Student: The target is a bacterial transcriptional repressor: MSAHQTKQRKAITEAIQNAQGPLRPTEIQLIACQNVPRLGIATVYRTINMLLESGEIQAVPIAANDVRYEPTGRGHHHHFLCHSCNKVYDMHGCSGHMSKMIPDGFEMDDHEILIHGKCAACKKAKK

The starting nanobody is: QVQLQESGGGLVQAGGSLRLSCAASGNIFDILLMGWYRQAPGKEREFVASIISSGITNYADSVKGRFTISRDNAKNTVYLQMNSLKPEDTAVYYCAVYLRDPDDPDYIEQYWGQGTQVTVSS

The predicted pose of the binder on its target:
Amino acid sequence: MSAHQTKQRKAITEAIQNAQGPLRPTEIQLIACQNVPRLGIATVYRTINMLLESGEIQAVPIAANDVRYEPTGRGHHHHFLCHSCNKVYDMHGCSGHMSKMIPDGFEMDDHEILIHGKCAACKKAKK
Amino acid sequence: QVQLQESGGGLVQAGGSLRLSCAASGNIFDILLMGWYRQAPGKEREFVASIISSGITNYADSVKGRFTISRDNAKNTVYLQMNSLKPEDTAVYYCAVYLRDPDDPDYIEQYWGQGTQVTVSS
Repeated sequence: MSAHQTKQRKAITEAIQNAQGPLRPTEIQLIACQNVPRLGIATVYRTINMLLESGEIQAVPIAANDVRYEPTGRGHHHHFLCHSCNKVYDMHGCSGHMSKMIPDGFEMDDHEILIHGKCAACKKAKK
Repeated sequence: QVQLQESGGGLVQAGGSLRLSCAASGNIFDILLMGWYRQAPGKEREFVASIISSGITNYADSVKGRFTISRDNAKNTVYLQMNSLKPEDTAVYYCAVYLRDPDDPDYIEQYWGQGTQVTVSS
């Protein structure tokens, strides 16, 4: 892998690792471009695929045509979608009361929570 | 071609203020991000602040609460208000813009200004 390709992979990896939540490929591109000039979206997708195959990141499907990416190994967490800026944020913690919502005799294997709303930055910007 | 014109640098005493501006001109279509970086002698260029077209800002920890970035989208101009300046803020400040390449929209191009010197005396 060339020195240029190593810098590209590092910038993409760091964009994903340092984010407040899972990122779209175009968001990854914009952040990574601040450290590596002229980074193409095709390179971002190829790198995402390599990181998925290596298990370093995981996909977070928000909708059928809206998949975001985050690091693996962050433990049990959920997501908040800001409908004003379309960013997705990590939410940490769980209520611990999900078992009460399950019908008798059913077994929960996993759950996901996506809360919709407006983030603090967008609340401030809309005055 | 994109041209960046920085202004507002100079010499100021510690505790003082300066306002940097940077106007982008030329073949610009859609500026995604405008930002400020700085480089002190013998050090690597470091991020200072950025602002995207929606107005959302980001700051380096070393400048939070002292520096304020803003942009005028109609003029394609970014500003950096620097208050409570310290000698460690002494650096060449570079304007950067990130825009979608009009000939190849899969790429984001970055353009840099020539820099403006900010010197903070004790």

Tutor: All structures and binding effects here are model predictions, so experiments might show something different.

Student: Numbering sequentially along each chain, what comes of changing the binder's leucine 33 to phenylalanine in CDR1 and tyrosine 98 to proline in CDR3?

Tutor: The mutant ranks about level with the starting design, which remains the parent sequence for further swaps. Neither can be placed reliably on the target, so there are no contacts to compare.

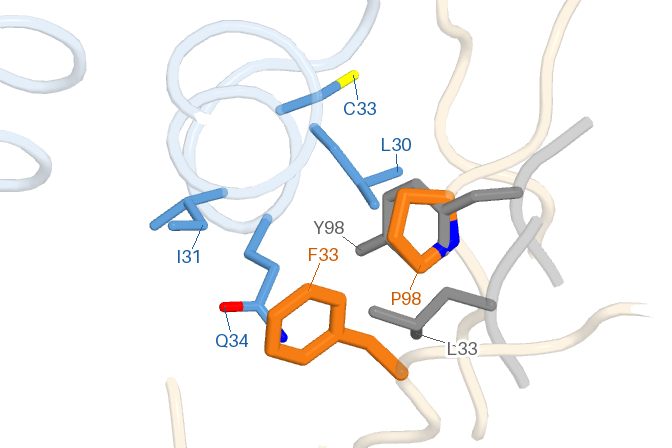
Leucine 33 to phenylalanine and tyrosine 98 to proline, with old side chains gray, new ones orange, and target Leu30, Ile31, Cys33 and Gln34 blue. Each close-up shows one of several predicted models, with close polar atoms joined by dashes; some don't hold up in repeat predictions, and the text doesn't count them.

Student: What about aspartate 104 to tyrosine, in CDR3?

Tutor: Predicted affinity is essentially unchanged, and the swap is not kept. Trading a negative charge for an aromatic ring leaves the binding mode just as uncertain.

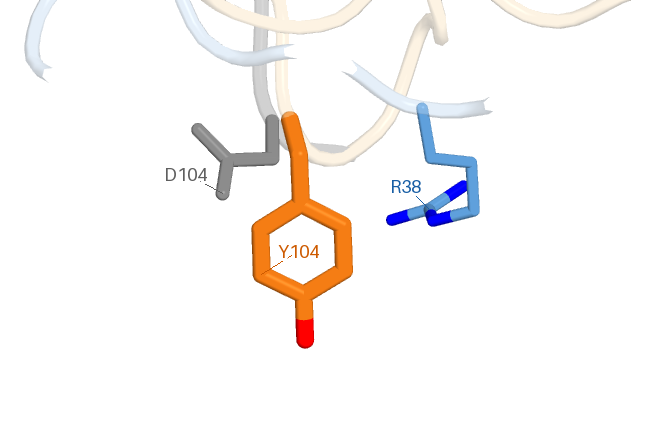
Aspartate 104 to tyrosine, with target Arg38.

Student: And tyrosine 107 to proline with isoleucine 108 to leucine, further along that loop?

Tutor: That pair ranks lower than the parent sequence. Proline removes an aromatic side chain and restricts the backbone, while leucine moves a branch point, but no dependable structure shows which matters.

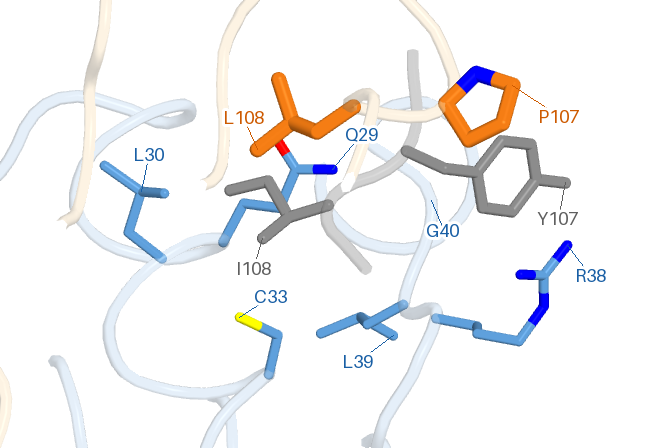
Tyrosine 107 to proline and isoleucine 108 to leucine, with target Gln29, Leu30, Cys33 and Arg38 through Gly40.

Student: How does leucine 33 to isoleucine fare alongside tyrosine 107 to aspartate?

Tutor: Predicted affinity is lower. One swap reshapes a hydrophobic side chain in CDR1, and the other puts a small acid in CDR3. The complex is still undefined, and their effects cannot be separated.

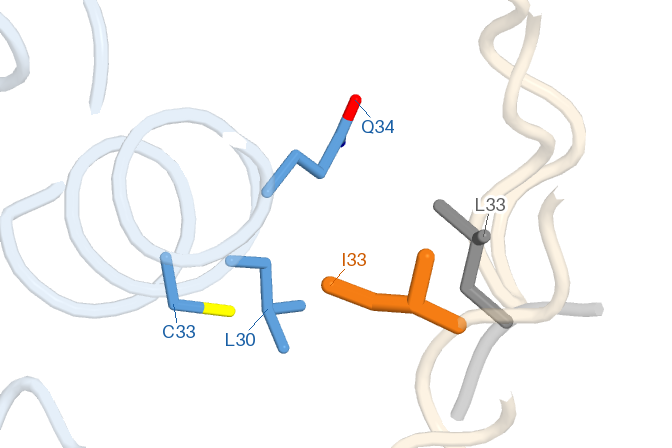
Leucine 33 to isoleucine, with target Leu30, Cys33 and Gln34.

Student: What does tyrosine 107 to proline do alone?

Tutor: It is predicted to be damaging by itself. There are no trustworthy contacts to consult, but the loop may need the aromatic ring, or a backbone shape that proline prevents.

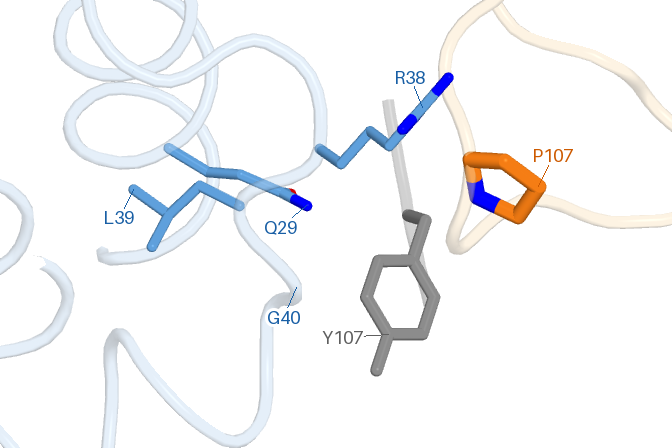
Tyrosine 107 to proline, with target Gln29, Arg38, Leu39 and Gly40.

Student: Suppose the swaps are aspartate 106 to proline and tyrosine 107 to glutamate.

Tutor: This mutant also ranks lower, again without a reliable placement. Every mutant so far that loses binder Tyr107 falls behind, suggesting the ring is useful, although Pro106 could contribute here.

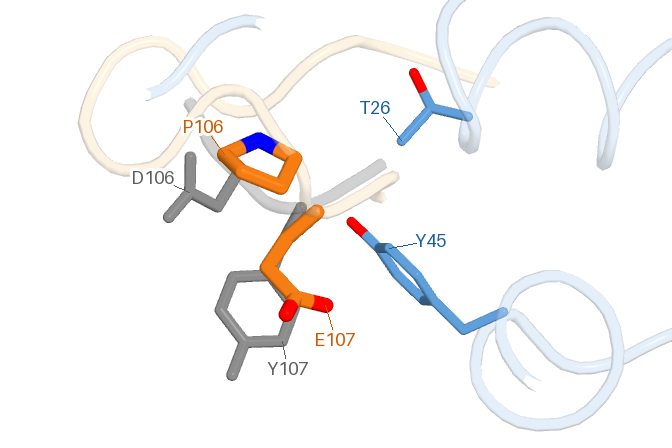
Aspartate 106 to proline and tyrosine 107 to glutamate, with the old binder laid onto the new pose and target Thr26 and Tyr45 drawn.

Student: What happens with isoleucine 52 to leucine in CDR2 and glutamine 110 to arginine in CDR3?

Tutor: Predicted affinity is higher, and this becomes the parent sequence. The nanobody now takes a defined position: its Leu52 grazes target Leu30, and its Arg110 rests against target Pro37. Arginine's long hydrocarbon stem can suit a proline ring, but either swap, or both, could be responsible.

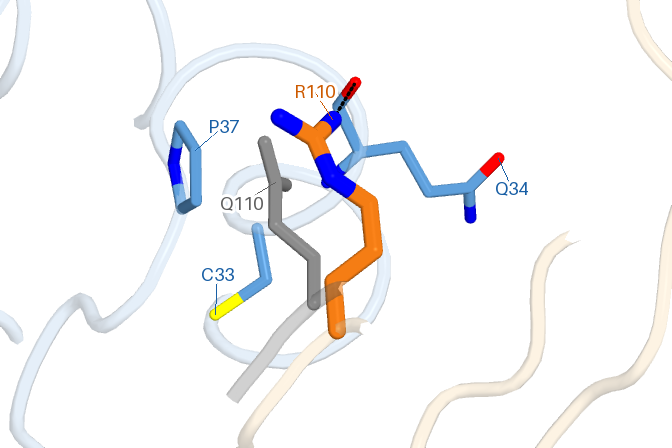
Glutamine 110 to arginine, with target Cys33, Gln34 and Pro37.

Student: From there, what about leucine 32 to tyrosine in CDR1?

Tutor: It is predicted to be severely damaging. Binder Leu32 lies against Leu30 on a target helix, a simple hydrophobic pairing, and with tyrosine the binding mode becomes uncertain. The larger ring and its polar hydroxyl probably fit that spot poorly.

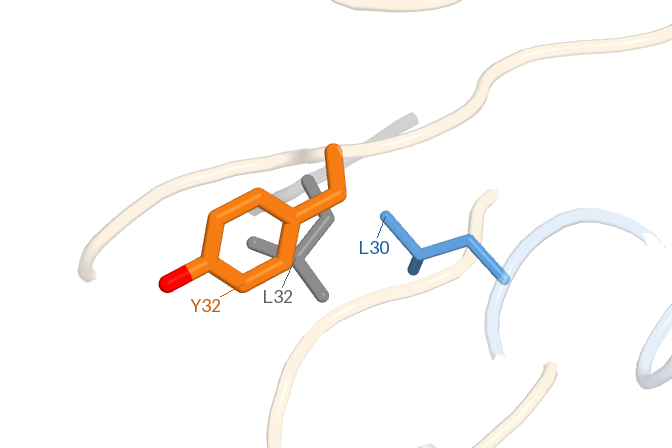
Leucine 32 to tyrosine, with target Leu30.

Student: And phenylalanine 29 to arginine, in the same loop?

Tutor: That swap is predicted to be tolerated, with no real gain, so the parent sequence stays. Neither side chain keeps a consistent contact with the target, which may be why such a large chemical change matters so little.

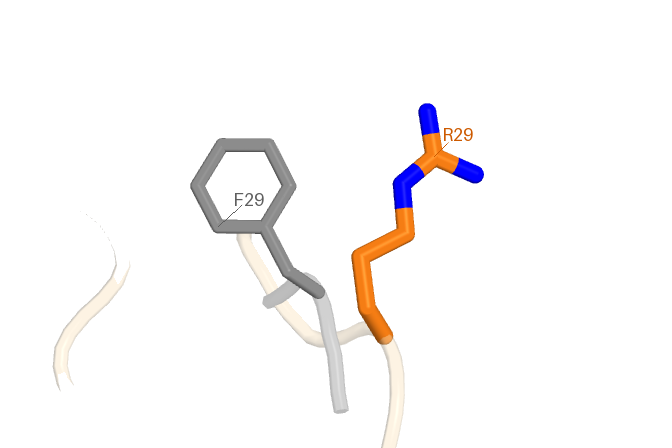
Phenylalanine 29 to arginine, with no target residue near enough to draw.

Student: What does glutamate 109 to lysine, a charge reversal in CDR3, do?

Tutor: The mutant ranks higher, and Lys109 is carried forward. Binder Glu109 lies against target Arg38 and forms a salt bridge with it, whereas lysine finds no lasting partner. Binder Arg110 also loses its contact with target Pro37. These losses do not explain the gain, but they show that a modelled salt bridge need not be worth preserving.

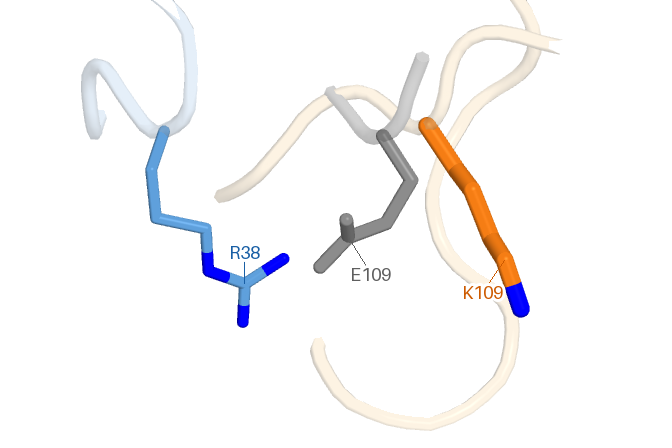
Glutamate 109 to lysine, with target Arg38.

Student: How about leucine 32 to valine together with tyrosine 98 to asparagine?

Tutor: Predicted affinity is far lower. In the parent sequence, Leu32 meets target Leu30, while Tyr98 covers target Cys33 and Gln34. The mutant has no reliable placement. Both replacements are smaller and may fall short of the helix, though neither is tested alone.

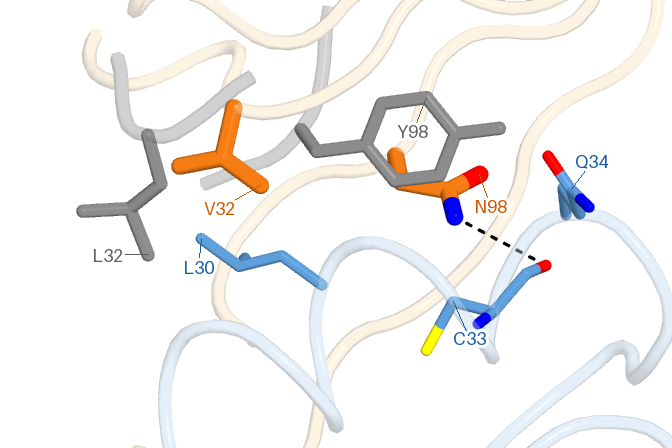
Leucine 32 to valine and tyrosine 98 to asparagine, with target Leu30, Cys33 and Gln34.

Student: And leucine 33 to tryptophan with isoleucine 108 to leucine?

Tutor: The pair is predicted to be advantageous, and both enter the parent sequence. Binder Trp33 keeps leucine's contacts with target Leu30 and Gln34 and adds a hydrogen bond to Gln34, in keeping with a broad ring that carries an NH donor. Binder Leu108, like isoleucine, nestles against target Gln29, Leu30 and Cys33, and gains a backbone hydrogen bond to target Arg38.

Elsewhere, binder Tyr98 exchanges its packing against target Gln34 for a hydrogen bond to the target's Cys33 backbone, and binder Asp104 loses a salt bridge with target Arg38. The new bonds may outweigh the losses, but the credit belongs to the pair.

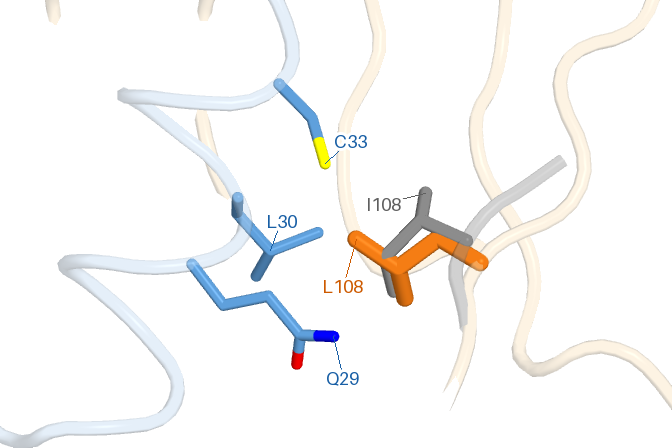
Isoleucine 108 to leucine, with target Gln29, Leu30 and Cys33.

Student: What is the effect of tyrosine 98 to histidine?

Tutor: It ranks lower. Histidine still touches target Cys33 but lacks tyrosine's hydrogen bond to that backbone, plausibly because it is too short. Binder Arg110 picks up a hydrogen bond to the same residue's backbone, apparently without making up the difference.

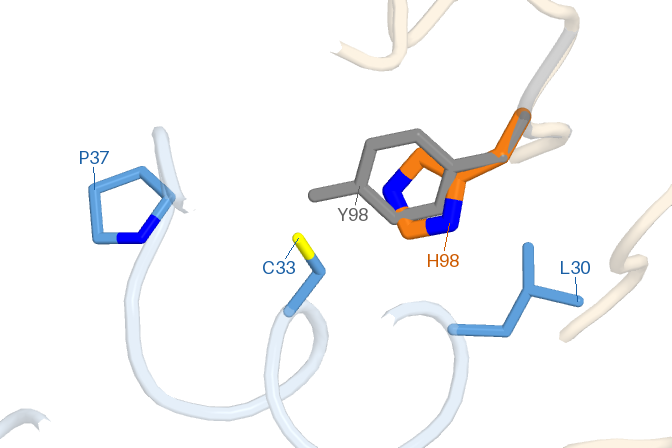
Tyrosine 98 to histidine, with target Leu30, Cys33 and Pro37.

Student: What if leucine 32 to tyrosine comes with isoleucine 56 to phenylalanine in CDR2?

Tutor: Together they are predicted to be very damaging. Binder Tyr32 only brushes target Leu30, where leucine packs properly. Binder Ile56 lies against target Glu27 and Lys87; phenylalanine keeps Lys87 but meets target Gln20 instead of Glu27. Binder Leu52 gains contact with target Ile31. Since Tyr32 alone causes a large drop in an earlier parent sequence, it is the likelier culprit, and the effect of Phe56 stays unknown.

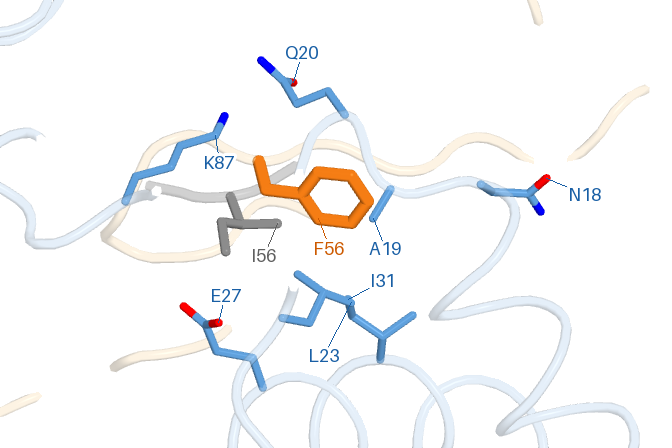
Isoleucine 56 to phenylalanine, with target residues including Gln20, Glu27, Ile31 and Lys87.

Student: And asparagine 58 to aspartate, also in CDR2?

Tutor: Predicted affinity is much lower. Binder Asn58 sits against target Ile31, and with aspartate the complex is no longer well defined. The two side chains are almost the same size, so the likely problem is holding a negative charge against a hydrophobic surface, or losing the amide's hydrogen-bond donor.

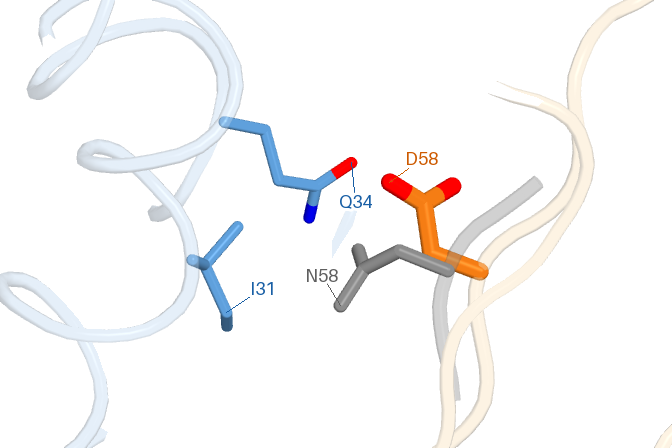
Asparagine 58 to aspartate, with target Ile31 and Gln34.

Student: How does tyrosine 98 to glycine with tyrosine 107 to leucine turn out?

Tutor: It ranks far lower than the parent sequence. There, binder Tyr98 packs and hydrogen bonds at target Cys33, and binder Tyr107 lies along the target loop of Arg38, Leu39 and Gly40. The mutant has no dependable binding mode. Removing both rings may weaken two supports at once, and glycine may loosen CDR3, but their shares are unclear.

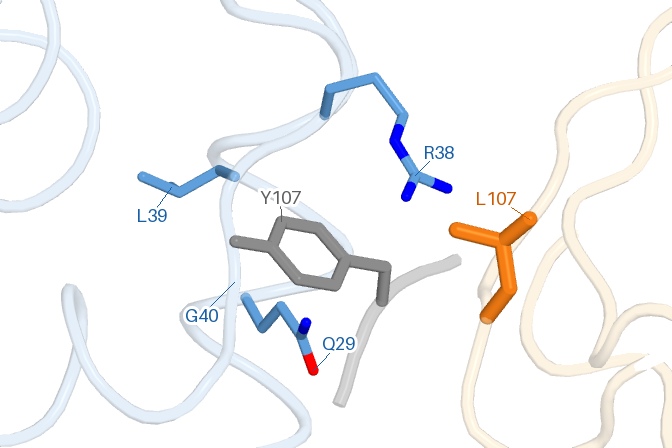
Tyrosine 107 to leucine, with the mutant laid onto the earlier design's pose and target Gln29, Arg38, Leu39 and Gly40 drawn.

Student: What about tyrosine 107 to phenylalanine?

Tutor: This one is predicted to be tolerated, ranking about the same, and tyrosine stays. Phenylalanine covers the same target residues, Arg38 through Gly40. That suggests the hydroxyl is dispensable and the flat ring does the work, consistent with the lower rank of every mutant carrying a nonaromatic residue here.

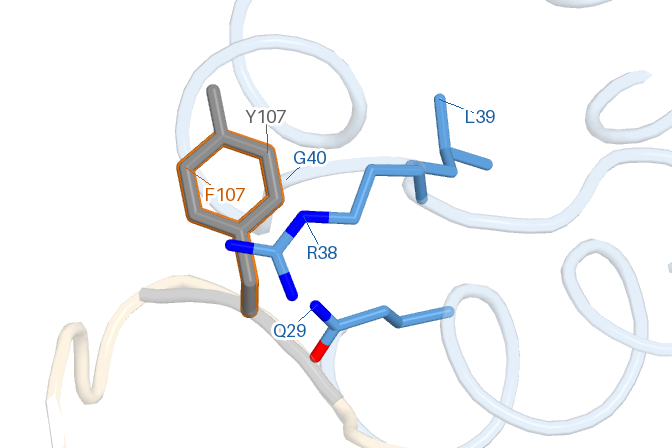
Tyrosine 107 to phenylalanine, with target Gln29, Arg38, Leu39 and Gly40.

Student: And isoleucine 56 to lysine with leucine 108 to isoleucine?

Tutor: Predicted affinity is far lower. The parent sequence sets Ile56 against target Glu27 and Lys87, and Leu108 between the target helix and Arg38, whereas the mutant cannot be placed with confidence. Earlier parent sequences dock with Ile108, so suspicion leans toward Lys56, perhaps repelled by target Lys87. Reversing the swap at 108 could also cost something.

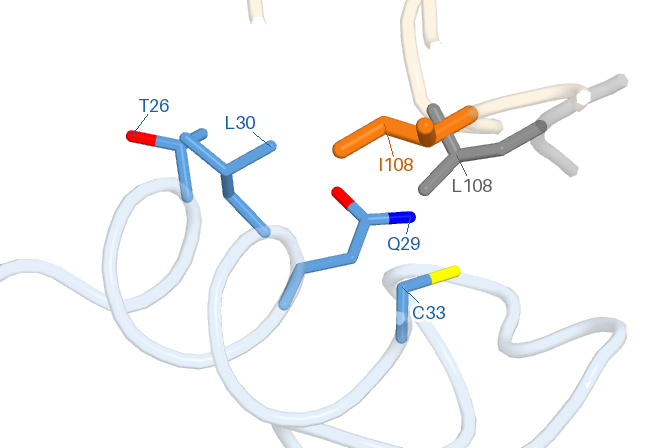
Leucine 108 to isoleucine, with target Thr26, Gln29, Leu30 and Cys33.

Student: Which design ranks highest overall?

Tutor: The one carrying Trp33, Leu52, Leu108, Lys109 and Arg110. Its predicted affinity is far higher than the starting nanobody's, though confidence in the modelled interface is only moderate.

Its sequence is: QVQLQESGGGLVQAGGSLRLSCAASGNIFDILWMGWYRQAPGKEREFVASILSSGITNYADSVKGRFTISRDNAKNTVYLQMNSLKPEDTAVYYCAVYLRDPDDPDYLKRYWGQGTQVTVSS

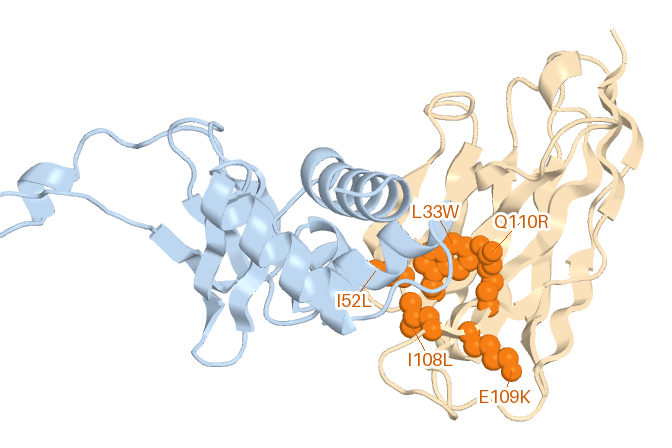
The whole final complex, with the target pale blue, the binder pale orange, and side chains that differ from the start as orange spheres.

Student: So what does this target want from a binder?

Tutor: The predictions favor hydrophobic cover around target Leu30, supplied by the binder's Leu32, Trp33, Leu52 and Leu108. Hydrogen bonds border that patch: binder Trp33, Ser50 and framework Tyr37 engage target Gln34, with framework Phe47 packed alongside, and binder Tyr98 has the length to reach the backbone of target Cys33. In CDR2, they favor keeping neutral Asn58 against target Ile31, and Ile56 against target Glu27 and Lys87.

Along the target loop, they favor an aromatic ring at binder position 107, either tyrosine or phenylalanine. Binder Asp101 also pairs with target Arg38, while binder Arg100 bonds to target Gln29 and binder Asp106 to target Gln29 and Ile41, though no single swap tests these. Binder position 109 does better with lysine than glutamate, for reasons the contacts leave open.

The clearest things to avoid in the binder are tyrosine at 32, aspartate at 58, histidine at 98 and proline at 107. Paired swaps also caution, less directly, against shrinking 32 or 98, putting lysine at 56, or using other nonaromatic residues at 107.